The target is the putative Se/S carrier protein-like domain-containing protein from Actinomycetota.

Target sequence: MSVRQARLFAVLGFGSTHDALDAESALQGAGLEVLPIPAPKSIGALCGIALRLPPEQLHSARDCLAAEGISIAATSEIEDV

Starting antibody Fv (heavy chain H: and light chain L:, each numbered sequentially, with target residues left unprefixed): VH: DVQLQESGPSLVKPSQTLSLTCSVTGDTKSAGVLSWIRKFPGNRLEYMGYVTEKGSSTYNPSLKSRISITRDTSKNQYYLDLNSVTTEDTATYYCANFILQYWGQGTLVTVSA VL: DIVLTQSPATLSVTPGNSVSLSCRASQSVESSLHWYQQKSHESPRLLIKAASTRASGIPSRFSGSGSGTDFTLSINSVETEDFGMYFCQQSFSQPYTFGGGTKLEIK

Here is the predicted structure of the unmutated complex.
């Protein structure tokens, strides 16, 4: 049994729940490792849902969301397991 | 699992439009954003572009004036159109999901008079 | 466009020996560098994603390292099924690009 290691994740915040849910669907359809999380306080309280993903996928996520016309309101990082 | 398969003509004449279809079966959500890639003789790979679930497309600038990538959600089909082809467009064409994890088997398209 | 330069172009190896394949990017791609294997008459197969993470089902003899501009694919104790073409690919900036490939062949 291995211990899970903390790692950095990119976190995307959105201006509305609608945008966050649309973004989650779009990034899932792109095969990205996206996970909805409660929005961290550090990102600013735009809406209660944020999306986290591996930092190496952030550029691809931005490309995909820009193509869909979905605006990212804030970007941050967190350590998580 | 998701399966991707390219289909279309294997021979196209210069100046015509090359048109290919990618059919997606199985876990179609895993390939909702779909890419096209081609491999030239001599093993050079070129990323051509992608189309998103909502139908927005992004293209390699080298092809931008000639390429169209579209989709039909109801059929789980994705389309590549390449206009005004020359013999330099002879290649094996692949469809793949956005992160290039799942690939079709590829289809050779020869552009010849 | 970000150019990926792979070296050597051809690598001859006796099965059981270890090899390293190089991919150099014309500018930093951070860790957005992926490795593929393509055997004759097959589609590319993802081996390593994000510089160092093995894709599902890939044997542990394959490993990747590097970041920024210099990347290495290592194959420990090459097996006969490993012969074929190897490509690197960057997903840092559109258009995404591939390296020119390294052919791994039996010595």
């Amino acid at each position: 049994m291995s211990v899970r290691q903390a790692r950095l994740f990119a976190v995307l915040g959105f201006g509305s729940t609608h945008d966050a849910l649309d973004a989650e669907s779009a990034l899932q359809g792109a095969g990205l490792e996206v996970l909805p999380i409660p929005a961290p306080k550090s990102i600013g309280a735009l809406c209660g849902i944020a999306l986290r993903l591996p930092p190496e996928q952030l550029h691809s996520a931005r490309d995909c969301l820009a193509a869909e016309g979905i605006s990212i309101a804030a970007t941050s990082e967190i350590e998580d397991v | 699992d998701v399966q991707l398969q390219e289909s279309g003509p294997s021979l196209v004449k210069p100046s015509q439009t090359l048109s290919l279809t990618c059919s997606v079966t199985g876990d179609t959500k895993s390939a909702g954003v779909l890419s096209w890639i081609r491999k030239f003789p001599g093993n050079r790979l070129e990323y051509m572009g992608y189309v998103t679930e909502k139908g927005s497309s992004t293209y390699n600038p080298s092809l931008k004036s000639r390429i169209s990538i579209t989709r039909d959600t109801s059929k789980n089909q994705y389309y590549l159109d390449l206009n005004s082809v020359t013999t330099e467009d002879t290649a094996t064409y692949y469809c793949a999901n956005f992160i290039l994890q799942y690939w079709g088997q590829g289809t050779l398209v020869t552009v010849s008079a | 466009d970000i150019v990926l330069t792979q070296s050597p172009a051809t690598l001859s190896v006796t099965p059981g020996n270890s090899v390293s394949l190089s991919c150099r990017a014309s500018q930093s791609v951070e860790s957005s560098l992926h490795w593929y294997q393509q055997k004759s008459h097959e589609s590319p197969r993802l081996l390593i994603k994000a510089a160092s993470t093995r894709a599902s089902g890939i044997p542990s003899r394959f490993s990747g390292s590097g970041s920024g501009t210099d990347f290495t694919l290592s194959i420990n104790s090459v097996e006969t099924e490993d012969f074929g073409m190897y490509f690197c690919q960057q997903s840092f900036s559109q258009p995404y690009t591939f390296g020119g490939g390294t052919k791994l062949e039996i010595k």

All structures and outcomes here are computed predictions, not measurements.

## Candidate 1

Swapped into the starting design, H:Ile99Gly/L:Ser32Asp sharply impairs predicted binding. The model cannot place the antibody with any confidence. Originally, H:Ile99 in CDR-H3 grazes Ala30, Gly31 and Leu32, and L:Ser32 in CDR-L1 hydrogen-bonds to the backbone of Glu56. Glycine may loosen the loop, or aspartate may be repelled by Glu56.

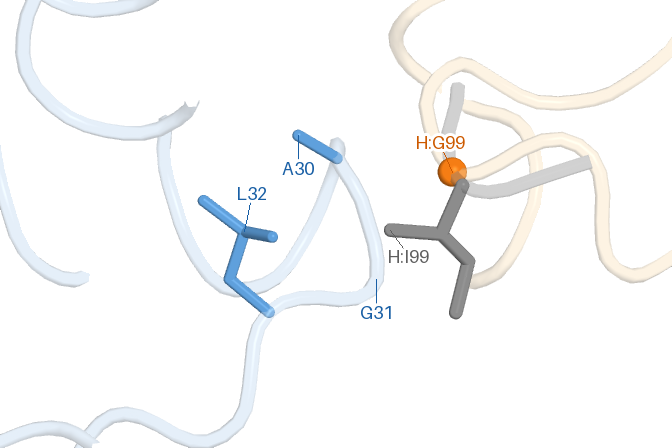
H:Ile99Gly beside Ala30, Gly31 and Leu32, with the old side chain gray, the new one orange and target residues blue. Only one of the repeated predictions is pictured each time, with dashes for its possible hydrogen bonds; the discussion ignores those that don't recur across predictions.

## Candidate 2

Next comes H:Lys29Gln/H:Val33Gln/H:Glu53Leu/L:Ser31Lys, which diminishes predicted binding. H:Gln33 adds hydrogen bonds to Glu68 and the Ala26 backbone, and H:Leu53 settles against Ser25 and Ala26. However, H:Gln29 only brushes Gln28 and Gly29, where lysine packed. Position L:31 stays out of steady contact.

Two unedited CDR-H2 residues also give something up: H:Thr52 its hydrogen bond to Glu68, and H:Lys54 its salt bridge to Asp22. Those losses may outweigh the gains.

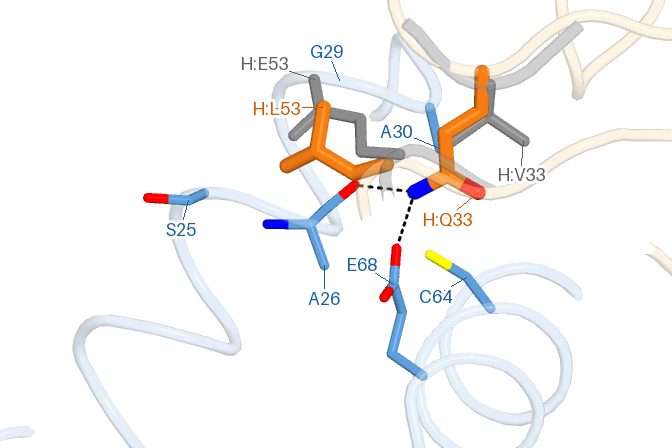
H:Val33Gln and H:Glu53Leu with Ser25, Ala26, Gly29, Ala30 and Glu68.

## Candidate 3

The H:Ser30Val/H:Val33Phe/H:Lys54Arg/H:Ser56Asn variant is predicted to bind more strongly than the starting design. In CDR-H1, H:Val33 reached only Gly29 and Ala30. Phenylalanine keeps the backbone hydrogen bond to Gly29 and extends to Ala26, Cys64 and Glu68, spanning two helical stretches. Their small side chains plausibly leave room for a ring.

In CDR-H2, H:Arg54 retains the Asp22 salt bridge, adds a hydrogen bond to the Glu68 backbone and reaches Ile70. H:Asn56 keeps serine's bond to the Ala67 backbone and gains one to Glu68, while H:Val30 remains peripheral. No single edit can take the credit, and all four carry forward.

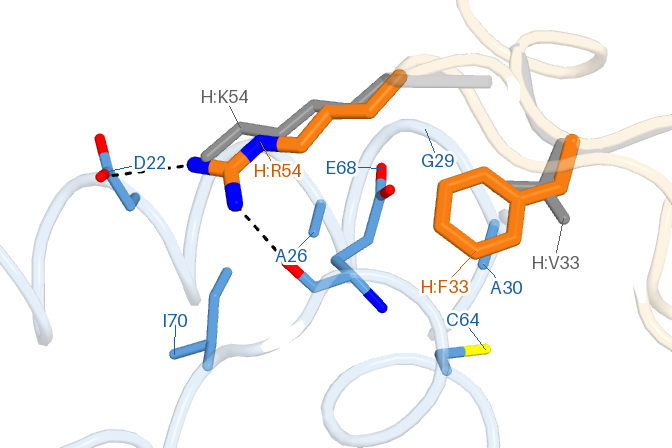
H:Val33Phe and H:Lys54Arg with Asp22, Ala26, Gly29, Ala30, Cys64, Glu68 and Ile70.

## Candidate 4

In the model, H:Lys29Arg/H:Ile99Leu performs on par with the best design so far. H:Arg29 skims Gln28 and Gly29, where lysine rested against Gln28. H:Leu99 keeps isoleucine's contact with Gly31 and adds Leu32. Both edits preserve the side chain's character, which may explain the lack of movement. Neither is kept.

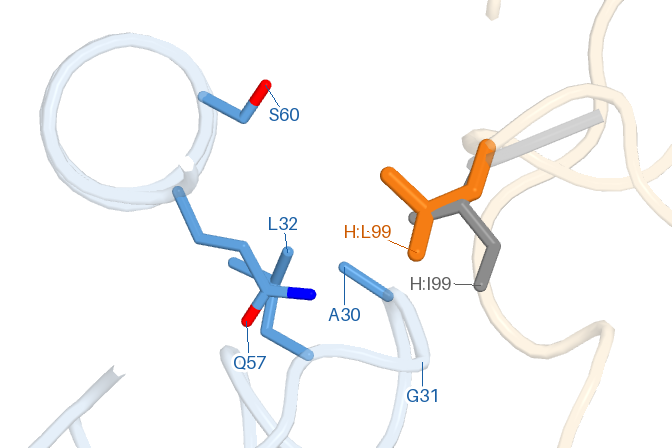
H:Ile99Leu near Ala30, Gly31 and Leu32.

## Candidate 5

Introducing H:Phe33Trp/H:Tyr50Arg/L:Lys49Arg/L:Ala50Pro greatly weakens predicted binding. H:Trp33 reaches Ala67 but leaves Ala26, and H:Arg50 trades tyrosine's packing on Ala67 for a salt bridge to Asp63. In the light-chain framework, L:Arg49 hydrogen-bonds to Ser60 in place of lysine's salt bridge to Glu33. L:Pro50 still sits against Glu56.

H:Thr52 also slips off Ala67, and the H:Glu53 backbone loses its bond to Glu68. The larger ring could be displacing CDR-H2, although the other edits may contribute.

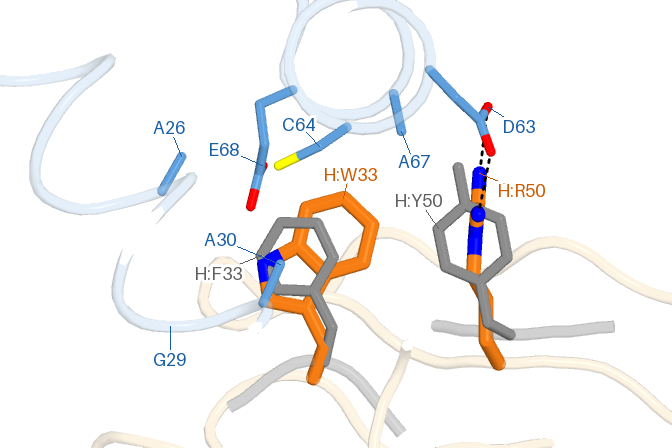
H:Phe33Trp and H:Tyr50Arg with Ala26, Asp63, Cys64, Ala67 and Glu68.

## Candidate 6

With H:Val30Arg/H:Phe98Leu, computed binding is reduced. H:Arg30, like valine, makes only glancing contact. In CDR-H3, H:Phe98 lay across both Ala30 and Cys64, whereas leucine holds only Ala30. H:Lys29 also loses its packing on Gln28. Leucine may be too small to cover both helical stretches as the ring does.

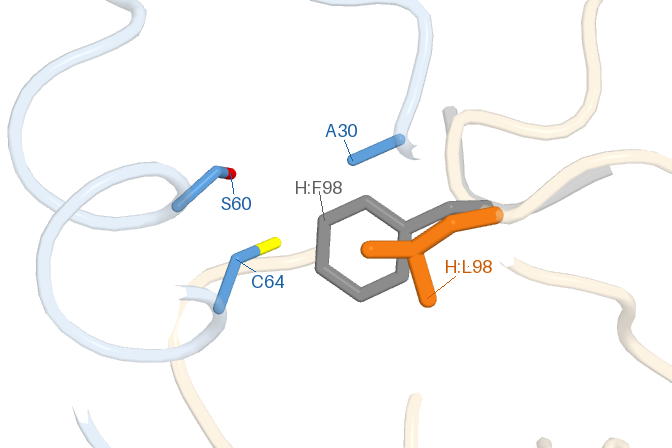
H:Phe98Leu with Ala30, Ser60 and Cys64.

## Candidate 7

The H:Phe98Tyr/L:Ser32Asn variant is expected to bind more tightly than the best design so far. H:Tyr98 covers Ala30 and Cys64 just as phenylalanine did, with no evident new hydrogen bond. L:Asn32 gives up serine's bond to the Glu56 backbone and only brushes Glu56 and His59. These contacts do not explain the gain. Both edits carry forward.

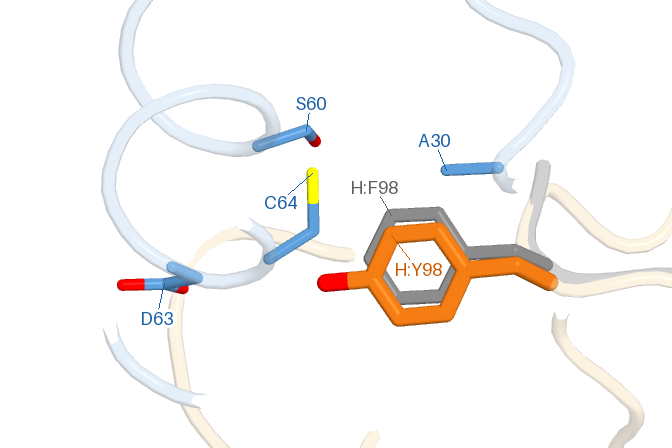
H:Phe98Tyr with Ala30, Ser60, Asp63 and Cys64.

## Candidate 8

H:Gly32Val/H:Tyr50Ala/H:Thr52Asn/L:Ser91Gly performs far worse in the model than the best design so far. H:Val32 keeps glycine's backbone bond to Gly29 and presses its side chain against that residue. H:Asn52 bonds to the Ala67 backbone, losing threonine's hydrogen bond to Glu68. H:Ala50 and L:Gly91 shed contacts that were already faint.

The unedited H:Phe33 shifts toward Ala67 and stops packing on Ala26, Gly29 and Glu68. Changes around the ring may have unseated it.

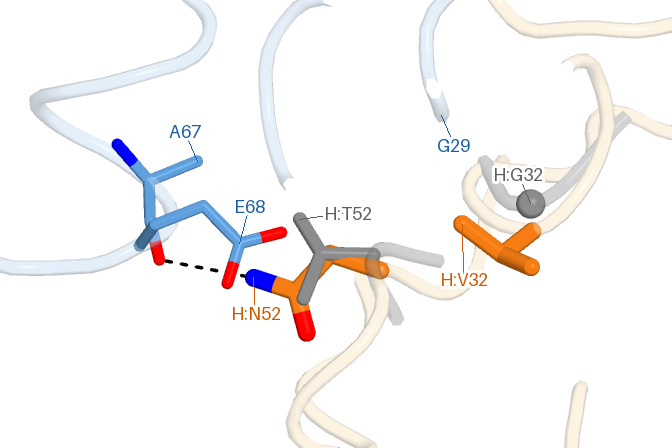
H:Thr52Asn and H:Gly32Val with Gly29, Ala67 and Glu68.

## Candidate 9

Placed in the best design so far, H:Lys29Gly/H:Ala31Val impairs predicted binding. By now H:Lys29 hydrogen-bonds to the side chain and backbone of Ser25 and lies along Gln28 and Gly29. Glycine leaves only a faint touch, and H:Phe33 loses its packing on Gly29. H:Val31 hardly meets the target, much like alanine. The cost could come from leaving Ser25 without its partner, or from a branched residue reshaping CDR-H1.

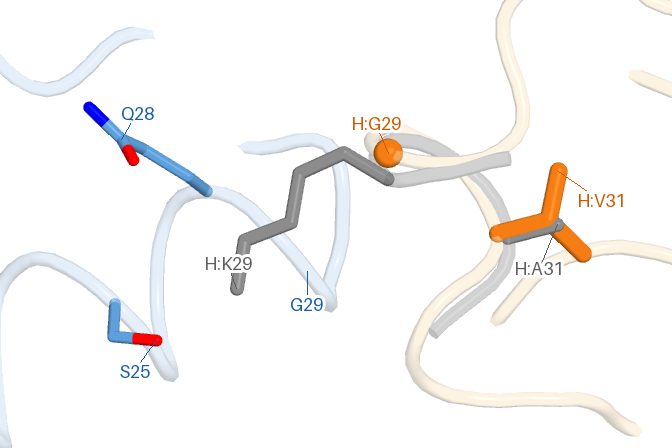
H:Lys29Gly and H:Ala31Val with Ser25, Gln28 and Gly29.

## Candidate 10

Under H:Lys29Gly/H:Glu53Gln, predicted binding is essentially unaffected. Glycine again forfeits the Ser25 hydrogen bonds, but H:Gln53 now bonds to both that side chain and its backbone. It also keeps the backbone bond to Glu68 while removing a negative charge close to it.

Glutamine may be compensating for the lysine, or the previous candidate's drop may have come mostly from H:Val31. Neither edit is kept.

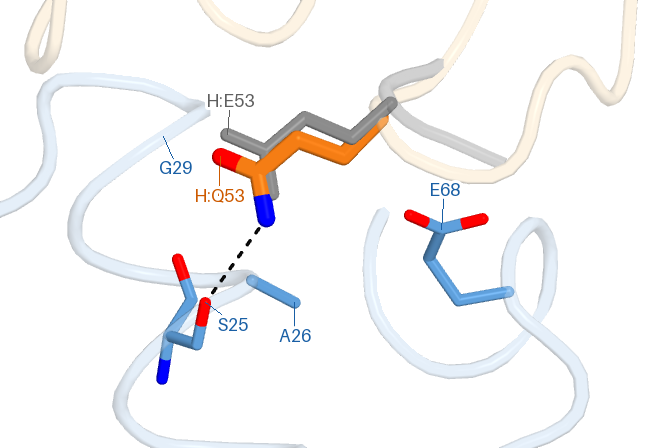
H:Glu53Gln with Ser25, Ala26, Gly29 and Glu68.

## Candidate 11

The H:Gly32Ser/L:Ser91Tyr variant is predicted to bind about as strongly as the best design so far. H:Ser32 preserves the backbone bond to Gly29 and adds some packing. In CDR-L3, where serine only grazed His59 and Ser60, L:Tyr91 rests against His59 and bonds to it through its own backbone. The extra contacts bring no clear benefit, and the edits are dropped.

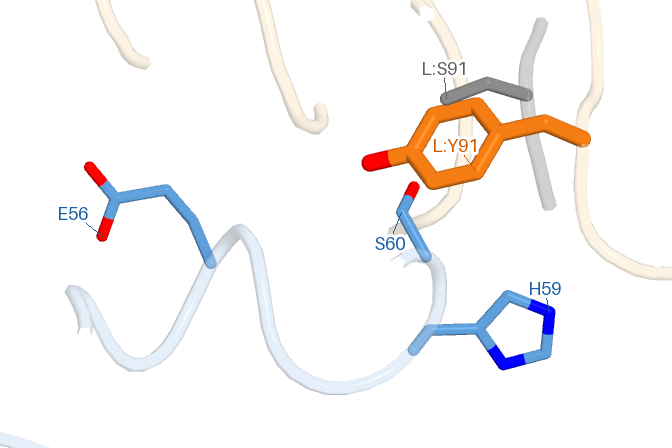
L:Ser91Tyr with Glu56, His59 and Ser60.

## Candidate 12

H:Lys29Gly/H:Thr52Lys/H:Asn56Val/H:Ile99Ser fares far worse in the prediction than the best design so far. No reliable binding arrangement emerges, so only the old contacts can guide us. H:Thr52 and H:Asn56 both hydrogen-bonded to Glu68. Valine's side chain cannot do that, and lysine may be too long for threonine's place despite its complementary charge.

The lysine that held Ser25 is gone too. As in candidate 1, H:99 loses its hydrophobic bulk, which might matter more than its light contacts suggest.

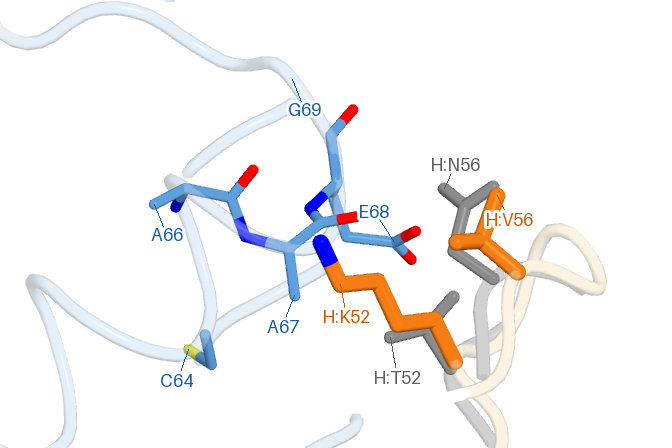
H:Thr52Lys and H:Asn56Val, laid onto the earlier design's pose, near Cys64, Ala67 and Glu68.

## Candidate 13

Swapping in H:Phe33Val/H:Asn56Gly causes a large fall in predicted binding. Back to valine, H:33 covers only Gly29 and Ala30, releasing Ala26, Cys64 and Glu68. H:Gly56 loses both of asparagine's hydrogen bonds, and H:Arg54 loses one to the Glu68 backbone. H:Tyr50 and L:Gln94 pick up contacts with Asp63, apparently too little to replace the grip around Glu68.

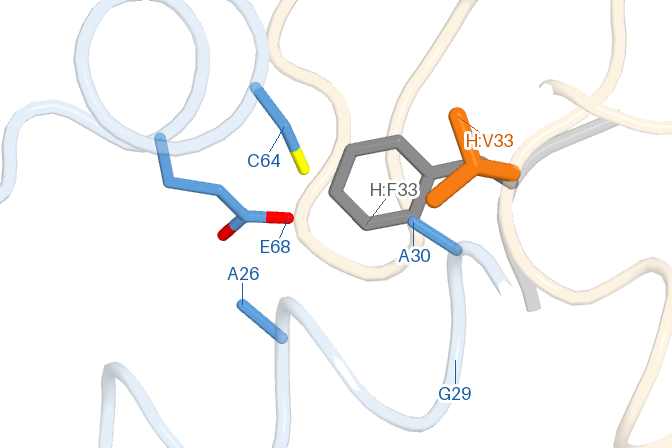
H:Phe33Val with Ala26, Gly29, Ala30, Cys64 and Glu68.

## Candidate 14

With H:Lys29Leu/H:Tyr98Arg, modelled binding is greatly diminished. H:Leu29 loses the Ser25 hydrogen bonds, and H:Phe33 stops packing on Gly29. H:Arg98 keeps tyrosine's contacts with Ala30 and Cys64 and adds a salt bridge to Asp63. That looks attractive, but putting a charge against this largely nonpolar patch may cost more than the salt bridge returns.

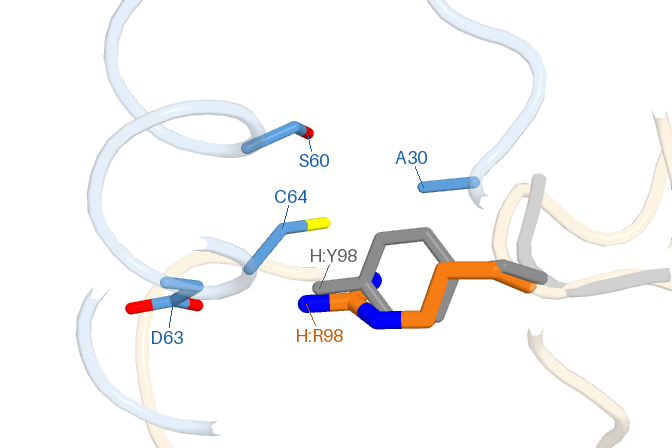
H:Tyr98Arg with Ala30, Ser60, Asp63 and Cys64.

## Candidate 15

The H:Gly32Ile/H:Glu53Asp/H:Arg54Gly/L:Ser91Ala variant is expected to bind much more weakly than the best design so far. H:Gly54 keeps its own backbone bond to Glu68 but loses everything arginine's side chain supplied, including the Asp22 salt bridge and packing on Glu68 and Ile70. H:Asp53 leaves a negative charge beside Glu68, now without a positive neighbor.

H:Ile32 adds bulk against Gly29, and L:Ala91 remains marginal. The missing arginine is a plausible cause, though not an isolated one.

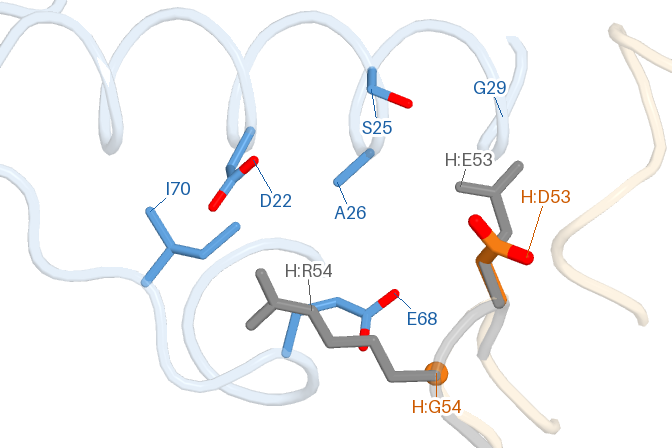
H:Arg54Gly and H:Glu53Asp with Asp22, Ser25, Glu68 and Ile70.

## Candidate 16

H:Thr52Tyr/H:Arg54Trp/H:Tyr98Asn/L:Phe92Gly performs far worse computationally than the best design so far. The model finds no convincing way to dock it. Bulky rings replace the threonine that bonded to Glu68 and the arginine that paired with Asp22. Meanwhile, the rings that covered Ala30 and Cys64 (H:Tyr98) and His59 (L:Phe92) disappear. Crowding in one region and gaps in another could both contribute.

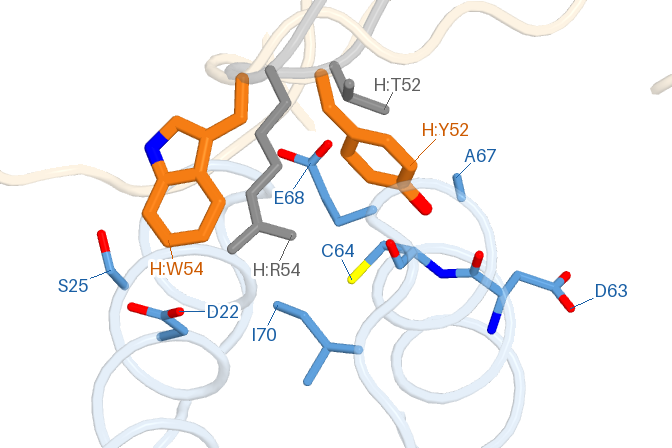
H:Arg54Trp and H:Thr52Tyr, laid onto the earlier design's pose, near Asp22, Ala67, Glu68 and Ile70.

## Candidate 17

Adding H:Ala31Ile/H:Phe33Trp lowers predicted binding. H:Ile31 loses alanine's faint touch on Gly29. H:Trp33 keeps all of phenylalanine's partners and adds Ala67, but its neighbors suffer. H:Gly32 loses its backbone bond to Gly29 and, as in candidate 5, H:Thr52 leaves Ala67 and the H:Glu53 backbone releases Glu68. The recurrence suggests that tryptophan is too large here.

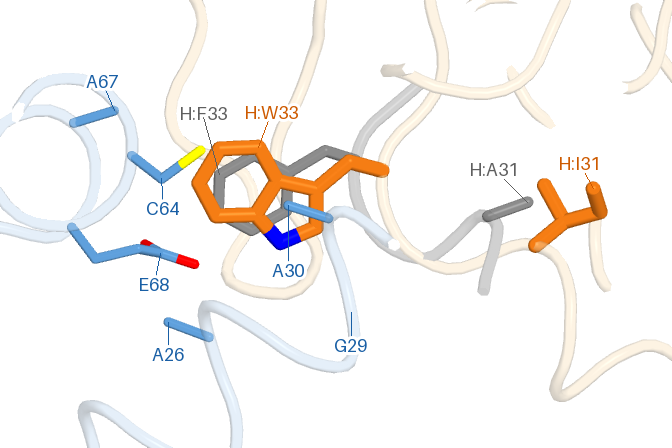
H:Phe33Trp and H:Ala31Ile with Ala26, Gly29, Ala30, Cys64, Ala67 and Glu68.

## Candidate 18

With H:Lys29Leu/H:Arg54Lys/H:Tyr98Leu/L:Ala50Arg, predicted binding drops steeply. H:Leu29 again loses the Ser25 bonds. H:Lys54 retains the Asp22 salt bridge but gives up Ile70 and a bond to the Glu68 backbone, while H:Leu98 only skims Ala30 and Cys64.

In CDR-L2, where alanine simply rested on Glu56, L:Arg50 forms salt bridges to Glu33 and Glu56. These apparently cannot offset the looser heavy-chain fit.

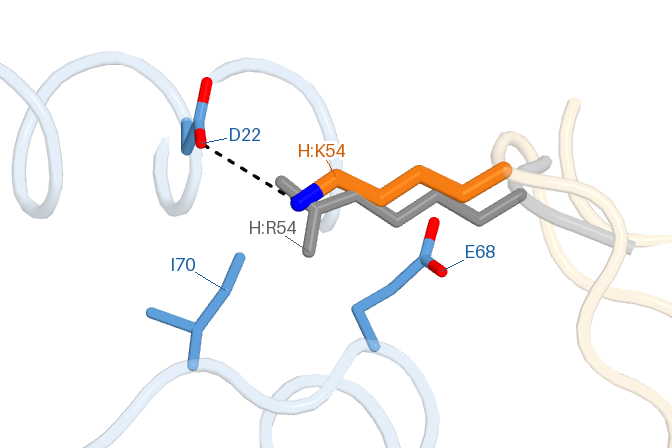
H:Arg54Lys with Asp22, Glu68 and Ile70.

## What the predictions favor

The best design overall is candidate 7, which carries H:Ser30Val/H:Val33Phe/H:Lys54Arg/H:Ser56Asn/H:Phe98Tyr/L:Ser32Asn. It is predicted to bind far better than the starting design, with a confidently modelled interface.

Final sequence: VH: DVQLQESGPSLVKPSQTLSLTCSVTGDTKVAGFLSWIRKFPGNRLEYMGYVTERGNSTYNPSLKSRISITRDTSKNQYYLDLNSVTTEDTATYYCANYILQYWGQGTLVTVSA VL: DIVLTQSPATLSVTPGNSVSLSCRASQSVESNLHWYQQKSHESPRLLIKAASTRASGIPSRFSGSGSGTDFTLSINSVETEDFGMYFCQQSFSQPYTFGGGTKLEIK

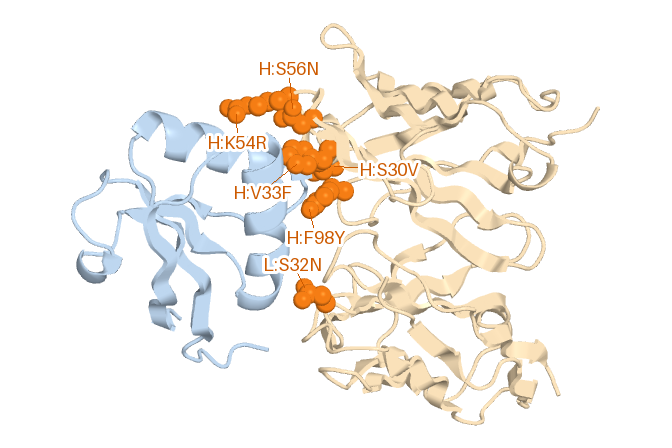
The final complex, with the target pale blue, the binder pale orange and side chains that differ from the start as orange spheres.

Every candidate combined edits, so preferences at individual positions are inferences. The predictions favor two aromatic rings over the patch around Ala30 and Cys64: phenylalanine at H:33 and tyrosine, or else phenylalanine, at H:98. Around Glu68 they favor compact hydrogen-bonding side chains, threonine at H:52 and asparagine at H:56, with arginine at H:54 reaching Asp22 and Ile70.

A small residue at H:32 suits the backbone bond to Gly29, and isoleucine or leucine suits H:99. Ser25 can be held by H:Lys29 or, without it, by H:Gln53. The light chain supports the interface with L:Lys49 at Glu33, L:Ala50 at Glu56 and L:Phe92 at His59.

The predictions argue against tryptophan at H:33, nonaromatic residues at H:98, branched residues at H:31 or H:32, glycine or serine at H:99, and stripping CDR-H2 of its polar side chains. New salt bridges never rescued a candidate that disturbed the heavy chain's fit, so preserve the two rings and the hydrogen bonds around Glu68 first.